Target, a GNAT acetyltransferase domain-containing protein from a Clostridiales bacterium: MLNRNQIQGYLAYDGDLSVGWCNAADIESYAGFVPDFARKNTCGKTISIVCFEIAPEYRGKGIALAFIDRVCSDAKTKGYAAVEGYAKLSDERNDFDYQGPVRLYQKAGFVEVTRENGQIVMRKTL

Starting antibody Fv, with heavy (HC) and light (LC) chains each numbered sequentially: VH: QVQLQQPGAELVMPGASVKLSCKASGYTFTSHFMHWVKQRPGEGLEWIGEIRPGYGNTNDNQKFKGKATLTVDKSSSTAYMQLSSLTSEDSAVYYCAREDYDLGGQFTIDYWGQGTSVTVSS VL: DIQMTQSPSSLSASLGGKVTITCKASQDVGKFLAWYQHKPGKGPRLLIHYASNLAPGIPSRFSGSGSGRDYSFSISNLEPVDIATYYCLQESKGDTFGAGTKLELK

All structures and binding outcomes here came from computation, and none was measured.

## Candidate 1

In the presence of HC Asp102Tyr, predicted binding to the target appeared diminished. The swap replaced a CDR-H3 acid with an aromatic ring. Neither the start nor this candidate settled into a reliable pose, so contacts could not explain the drop.

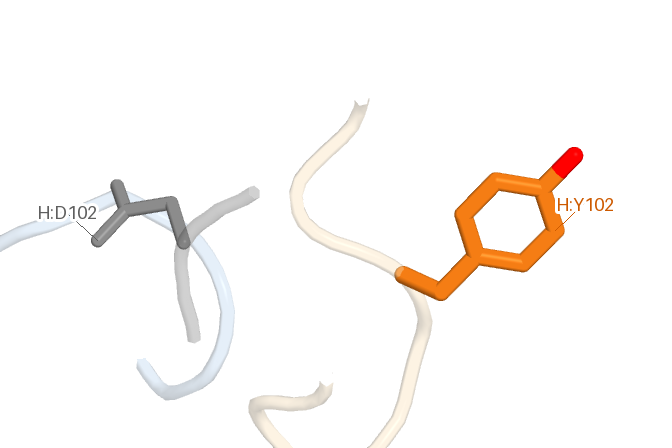
HC Asp102Tyr, with the old binder overlaid on the new pose, the old side chain gray, the new one orange, and no target residue (blue in other close-ups) near enough to draw. Each close-up shows one of several predicted models, with close polar atoms joined by dashes; only those that persist from model to model count as bonds in the text.

## Candidate 2

HC Ser31Gly/Tyr101Glu/Phe107Leu with LC Tyr50Arg: a worse predicted binder. Aromatic rings left CDR-H3 and CDR-L2 while CDR-H1 lost a hydroxyl, but the pose remained too uncertain to blame any one swap.

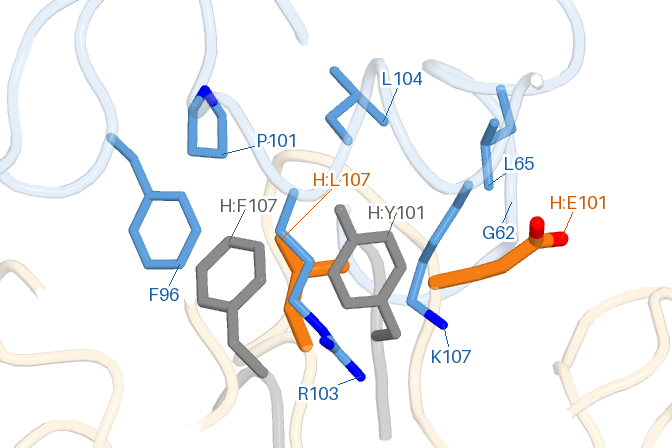
HC Tyr101Glu/Phe107Leu near target Leu65, Arg103, Leu104 and Lys107.

## Candidate 3

The HC Glu99Asp/Tyr101Arg/Asp102Arg and LC Val29Ile variant was predicted to engage the target less strongly than the start did. It made CDR-H3 more positive and slightly enlarged a CDR-L1 side chain. Again there was no dependable pose to interpret, and the start remained the parent sequence.

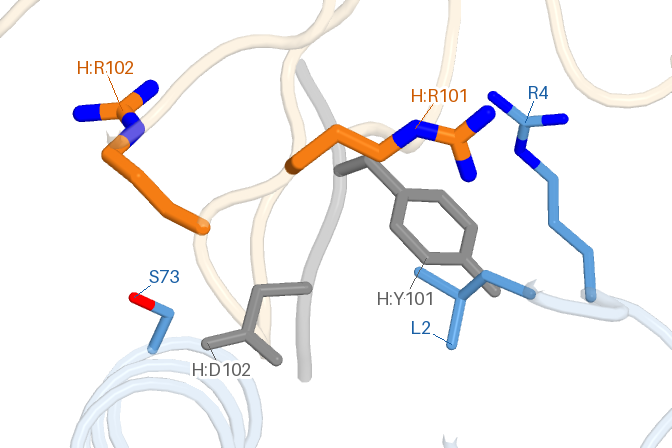
HC Tyr101Arg/Asp102Arg near target Leu2, Arg4 and Ser73, with the old binder overlaid on the new pose.

## Candidate 4

There was reason to expect that HC Gly105Asp made binding much stronger. A defined pose emerged, yet the new CDR-H3 aspartate only grazed target Asp91 and Tyr98, too little to explain the gain. Replacing a flexible glycine may have steadied the loop, and the added acid may have suited a site rich in basic residues. This became the parent sequence.

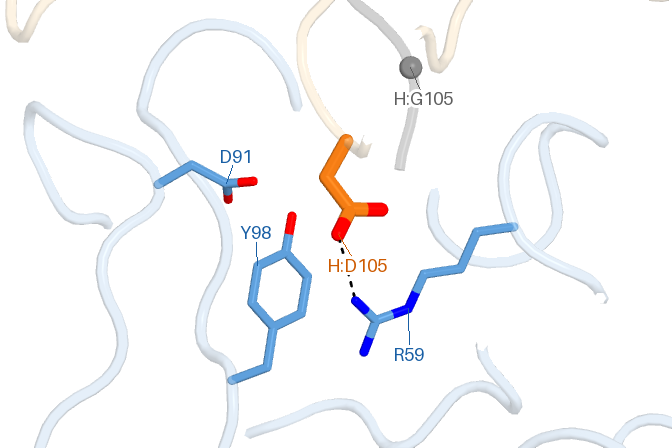
HC Gly105Asp with target Arg59, Asp91 and Tyr98.

## Candidate 5

In the presence of HC Leu103Pro with LC Gly94Leu, modelled binding appeared enhanced. In CDR-L3, Leu94 kept the glycine's backbone hydrogen bond to target Arg103, added one to Gln106 and packed against that residue. In CDR-H3, Pro103 brushed target Arg59 and Gly60, whereas the leucine had made no lasting contact.

HC Asn59 and Asp105 gained hydrogen bonds to the target backbone at Gln106 and Gly60, respectively. HC Glu99 and Phe107 lost their hold on target Arg103, and HC Tyr101 left target Leu65. Either swap could have helped by restricting its loop, and both were carried forward.

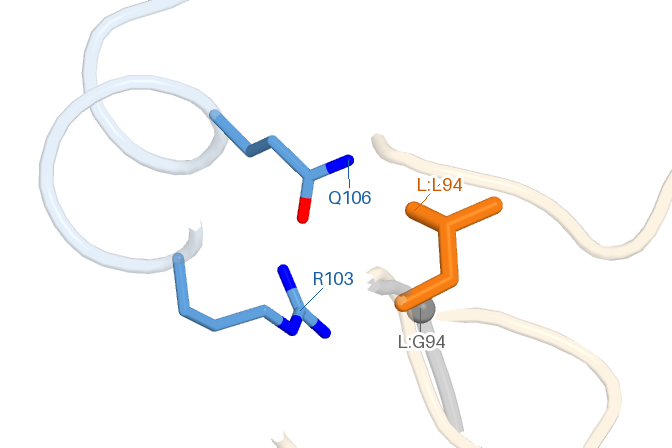
LC Gly94Leu with target Arg103 and Gln106.

## Candidate 6

HC Tyr55Ser/Phe107Trp with LC Asp28Gln/Glu91Pro: a worse binder in the prediction. In CDR-H2, the short serine gave up the tyrosine's packing and hydrogen bond with target Asp69. HC Trp107 still met target Lys107 but traded Leu104 for Pro101 and Arg103. LC Gln28 loosened against target Leu89, while LC Pro91 gained a backbone hydrogen bond to target Arg103.

HC Asn57 also lost its bond to the target Lys107 backbone, HC Tyr101 left target Gly60, and LC Phe32 left target Pro101. These scattered losses probably outweighed the gains.

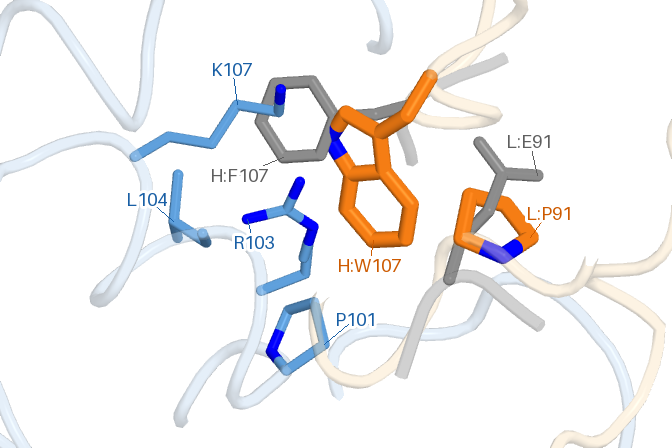
HC Phe107Trp and LC Glu91Pro with target Pro101, Arg103, Leu104 and Lys107.

## Candidate 7

The HC Arg52Trp/Pro103Leu variant was predicted to engage the target far less strongly than the parent sequence did. Arg52 in CDR-H2 had lain against target Leu65 and formed a salt bridge with Asp69. Tryptophan, being uncharged, could not form that bridge and only skimmed Leu65. Neighbouring HC Tyr55 and Asn57 lost their hydrogen bonds too.

Disruption of CDR-H2 was the likeliest cause, although restoring HC Leu103 also removed light contact with target Arg59 and Gly60.

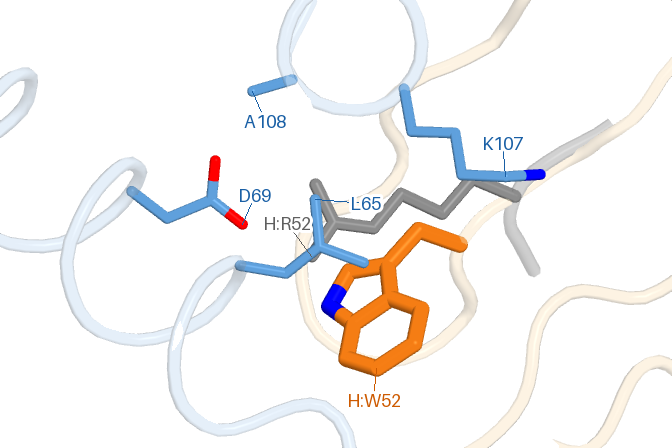
HC Arg52Trp with target Leu65, Asp69, Lys107 and Ala108.

## Candidate 8

There was reason to expect that HC Glu99Ser/Tyr101Trp with LC Asp28Gly/Asp95Asn made binding weaker. HC Ser99 lost the glutamate's salt bridge to target Lys107, and LC Asn95 reduced the salt bridge with target Arg103 to a hydrogen bond. HC Trp101 shifted from target Gly60 toward Leu65, and LC Gly28 no longer rested on target Leu89.

Packing elsewhere was both gained and lost. Removing the acids that faced a basic helix was a plausible cause, though no swap was tested alone.

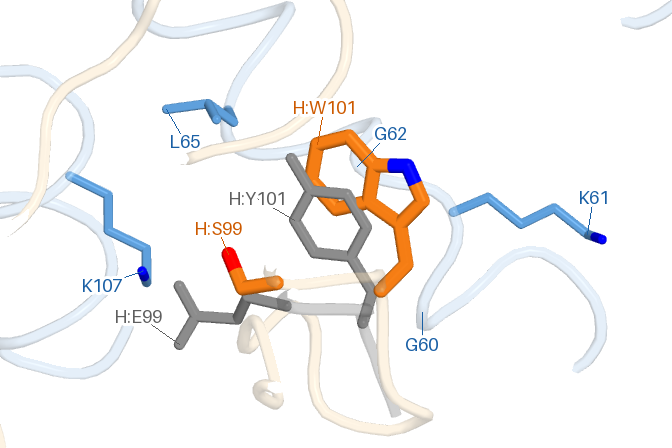
HC Tyr101Trp/Glu99Ser with target Gly60, Lys61, Gly62, Leu65 and Lys107.

## Candidate 9

In the presence of HC Tyr55Trp, predicted binding appeared essentially unaffected. Tryptophan still lay against target Asp69 but lacked the tyrosine's hydrogen bond. This suggested that ring packing mattered more here than the hydroxyl. The parent sequence kept its tyrosine.

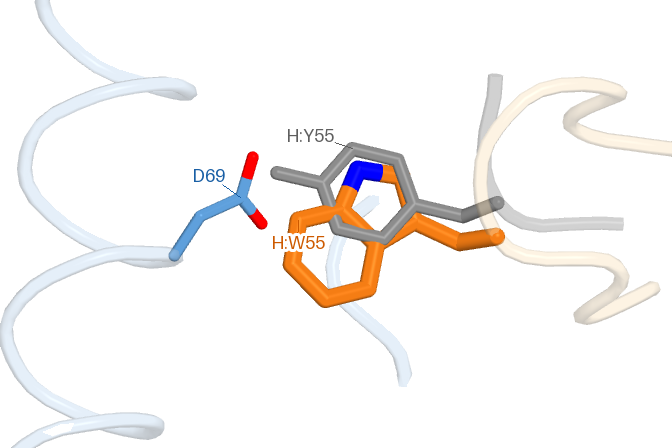
HC Tyr55Trp with target Asp69.

## Candidate 10

HC Asp105Glu with LC Gly30Ala/Ser92Tyr/Leu94Phe: a worse modelled binder. The longer HC Glu105 reached target Arg93 for a salt bridge but abandoned the aspartate's hydrogen bonds to the backbone of target Gly60 and Gly62. HC Tyr101 lost packing on that same loop, while HC Asp102 and Pro103 gained contacts nearby.

LC Tyr92 bonded to the target Leu89 backbone, LC Phe94 preserved the leucine's contacts, and LC Ala30 stayed peripheral. The rearrangement of CDR-H3 may have been costly, but the contacts gave no clear answer.

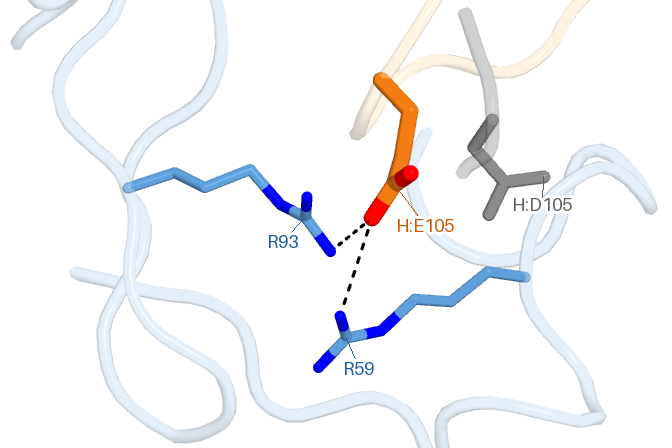
HC Asp105Glu with target Arg59 and Arg93, with the old binder overlaid on the new pose.

## Candidate 11

The HC Phe107Leu variant was computed to engage the target less strongly than the parent sequence did. Phenylalanine had spanned target Leu104 and Lys107, whereas leucine reached only Lys107. HC Phe33 also lost target Leu65, and LC Asp28 lost target Leu89. As a lone swap, it gave direct evidence that the ring was preferred, probably because it covered more of the helix.

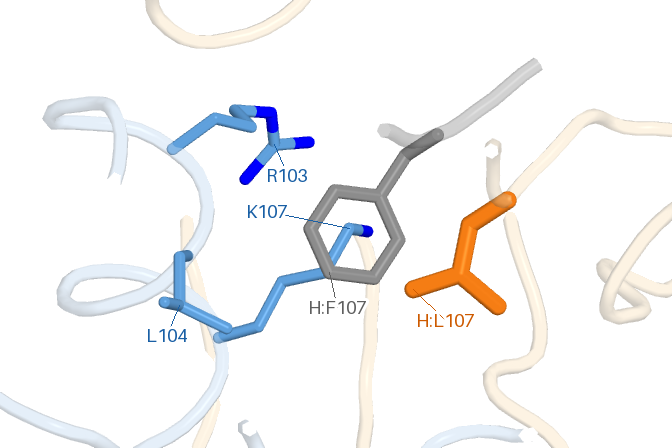
HC Phe107Leu with target Arg103, Leu104 and Lys107.

## Candidate 12

There was reason to expect that HC Tyr101Glu/Asp102Tyr with LC Gly30Asp/Ser92Phe made binding stronger. LC Phe92 settled against hydrophobic target Leu89 and Val102, which serine had only brushed. HC Glu101 kept contact with target Gly60 and exchanged packing on Lys61 and Gly62 for a hydrogen bond to the Gly62 backbone. HC Tyr102 and LC Asp30 touched the target only lightly.

HC Glu50, Pro103 and Asp105 gained packing on target Lys107, Arg59 and Pro101, respectively, while HC Phe33 left target Leu65 and HC Asp105 lost its bond to target Gly60. All the swaps entered the parent sequence, with the credit undivided. The HC swaps had each appeared in an early losing candidate, so their value may have depended on the surrounding sequence.

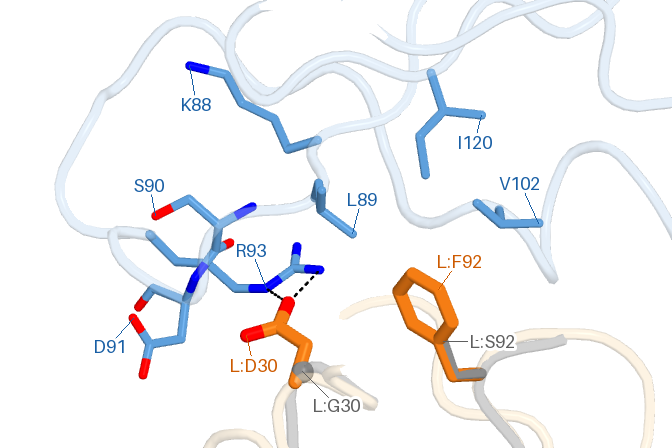
LC Ser92Phe/Gly30Asp with target residues including Leu89, Ser90, Arg93 and Val102.

## Candidate 13

In the presence of LC Lys93Asp, computed binding appeared largely unchanged. The CDR-L3 lysine had packed on target Val102 and Glu112, forming a salt bridge with Glu112 while sitting near the like-charged Arg115. Aspartate reversed this, pairing with Arg115 while sitting near Glu112, and it replaced the packing with a hydrogen bond to target Gln106. Either charge met both attraction and repulsion, which probably explained the tie. Lysine stayed.

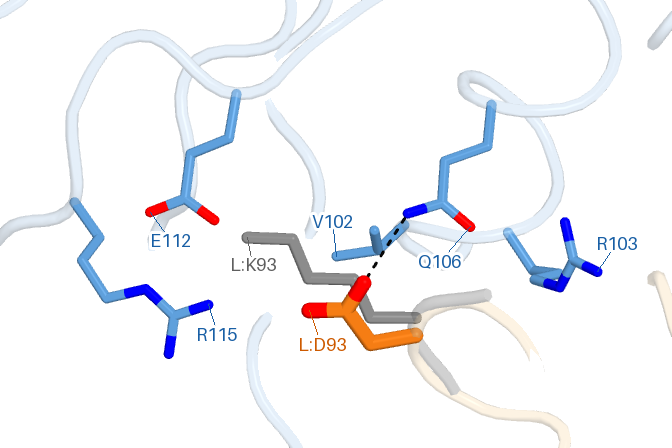
LC Lys93Asp with target Val102, Gln106, Glu112 and Arg115.

## Candidate 14

LC Asp30His/Phe32Val: a much worse predicted binder. In CDR-L1, His30 gained packing and a hydrogen bond to the backbone of target Leu89, but the smaller Val32 lost the phenylalanine's contact with target Pro101. HC Glu50, HC Pro103 and LC Lys93 also lost packing. Aromatic rings stack well on proline, which made Phe32Val the likelier cause, though removing the acid could have contributed.

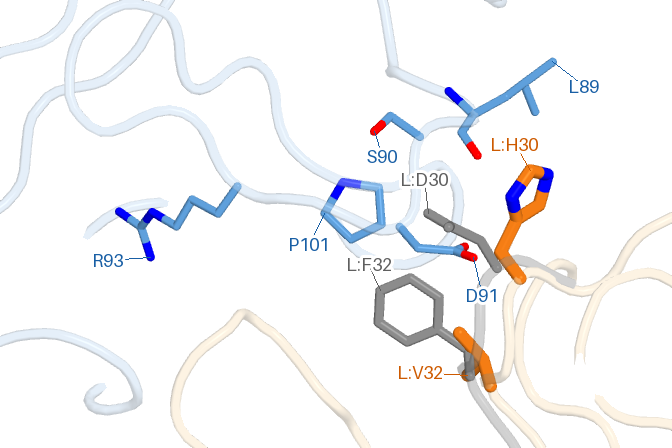
LC Asp30His/Phe32Val with target Leu89, Ser90, Asp91, Arg93 and Pro101.

## Candidate 15

The LC Asp30Trp/Leu94Pro variant was predicted to engage the target far less strongly than the parent sequence did. Trp30 gained packing on target Leu89, but Pro94 lost the backbone hydrogen bonds to target Arg103 and Gln106 and the packing on Gln106. Proline lacks an amide hydrogen and constrains the backbone, whereas glycine, leucine and phenylalanine had all bonded to Arg103 from here.

HC Tyr55 and Asn59 lost hydrogen bonds and HC Pro103 lost packing, although HC Phe33 regained target Leu65. The proline was the chief suspect, but this candidate also removed LC Asp30, as the previous one had.

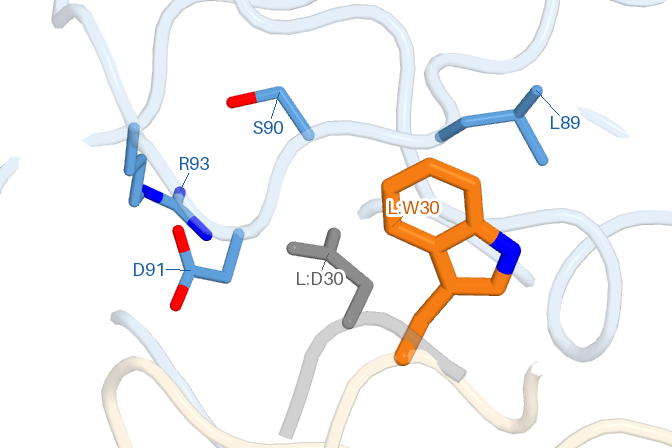
LC Asp30Trp with target Leu89, Ser90, Asp91 and Arg93.

## The resulting design

Candidate 12 was the best overall, with a confidently modelled interface and far better predicted binding than the start. It carried HC Tyr101Glu/Asp102Tyr/Leu103Pro/Gly105Asp and LC Gly30Asp/Ser92Phe/Gly94Leu.

Final sequence: VH: QVQLQQPGAELVMPGASVKLSCKASGYTFTSHFMHWVKQRPGEGLEWIGEIRPGYGNTNDNQKFKGKATLTVDKSSSTAYMQLSSLTSEDSAVYYCAREDEYPGDQFTIDYWGQGTSVTVSS VL: DIQMTQSPSSLSASLGGKVTITCKASQDVDKFLAWYQHKPGKGPRLLIHYASNLAPGIPSRFSGSGSGRDYSFSISNLEPVDIATYYCLQEFKLDTFGAGTKLELK

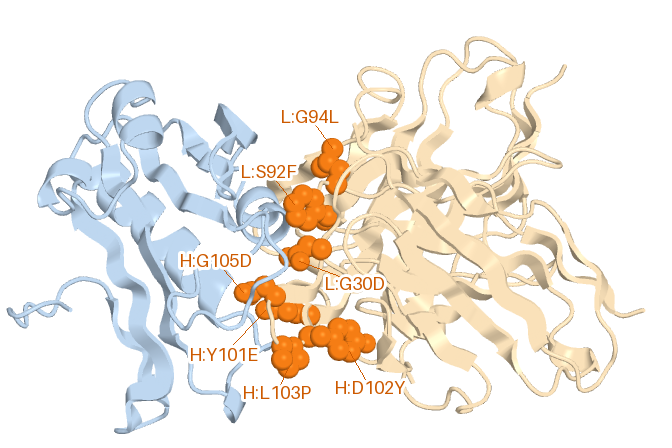
The whole final complex, with the target pale blue, the binder pale orange and side chains that differ from the start as orange spheres.

## What the predictions favored

The interface centred on the target helix bearing Arg103 and Lys107. The predictions favored acids facing it at HC Glu50, HC Glu99 and LC Asp95, with HC Phe107 and Phe33 packed against it. They also favored a residue such as LC Leu94 that could hydrogen-bond through its backbone and cover target Gln106. HC Asn57 and Asn59 added bonds to the helix backbone.

On one flank, target Leu65 and Asp69 suited HC Arg52, supported by an aromatic at HC 55. On the other, LC Phe92 covered target Leu89 and Val102, and LC Phe32 covered Pro101. In CDR-H3, Glu101 and Pro103 met the target loop from Arg59 to Gly62. HC Asp105, the only swap to improve predicted binding alone, ended up hydrogen-bonded to target Tyr98 and packed against Tyr98, Pro101 and Leu104. LC 93 tolerated either charge.

The clearest swap to avoid was HC Phe107Leu. Evidence from combined swaps also argued against replacing HC Arg52, neutralizing the acids facing the helix, shrinking HC Tyr55 or LC Phe32, and placing proline at LC 94. Larger rings at LC 30 gained local contacts but did not rescue the candidates that carried them.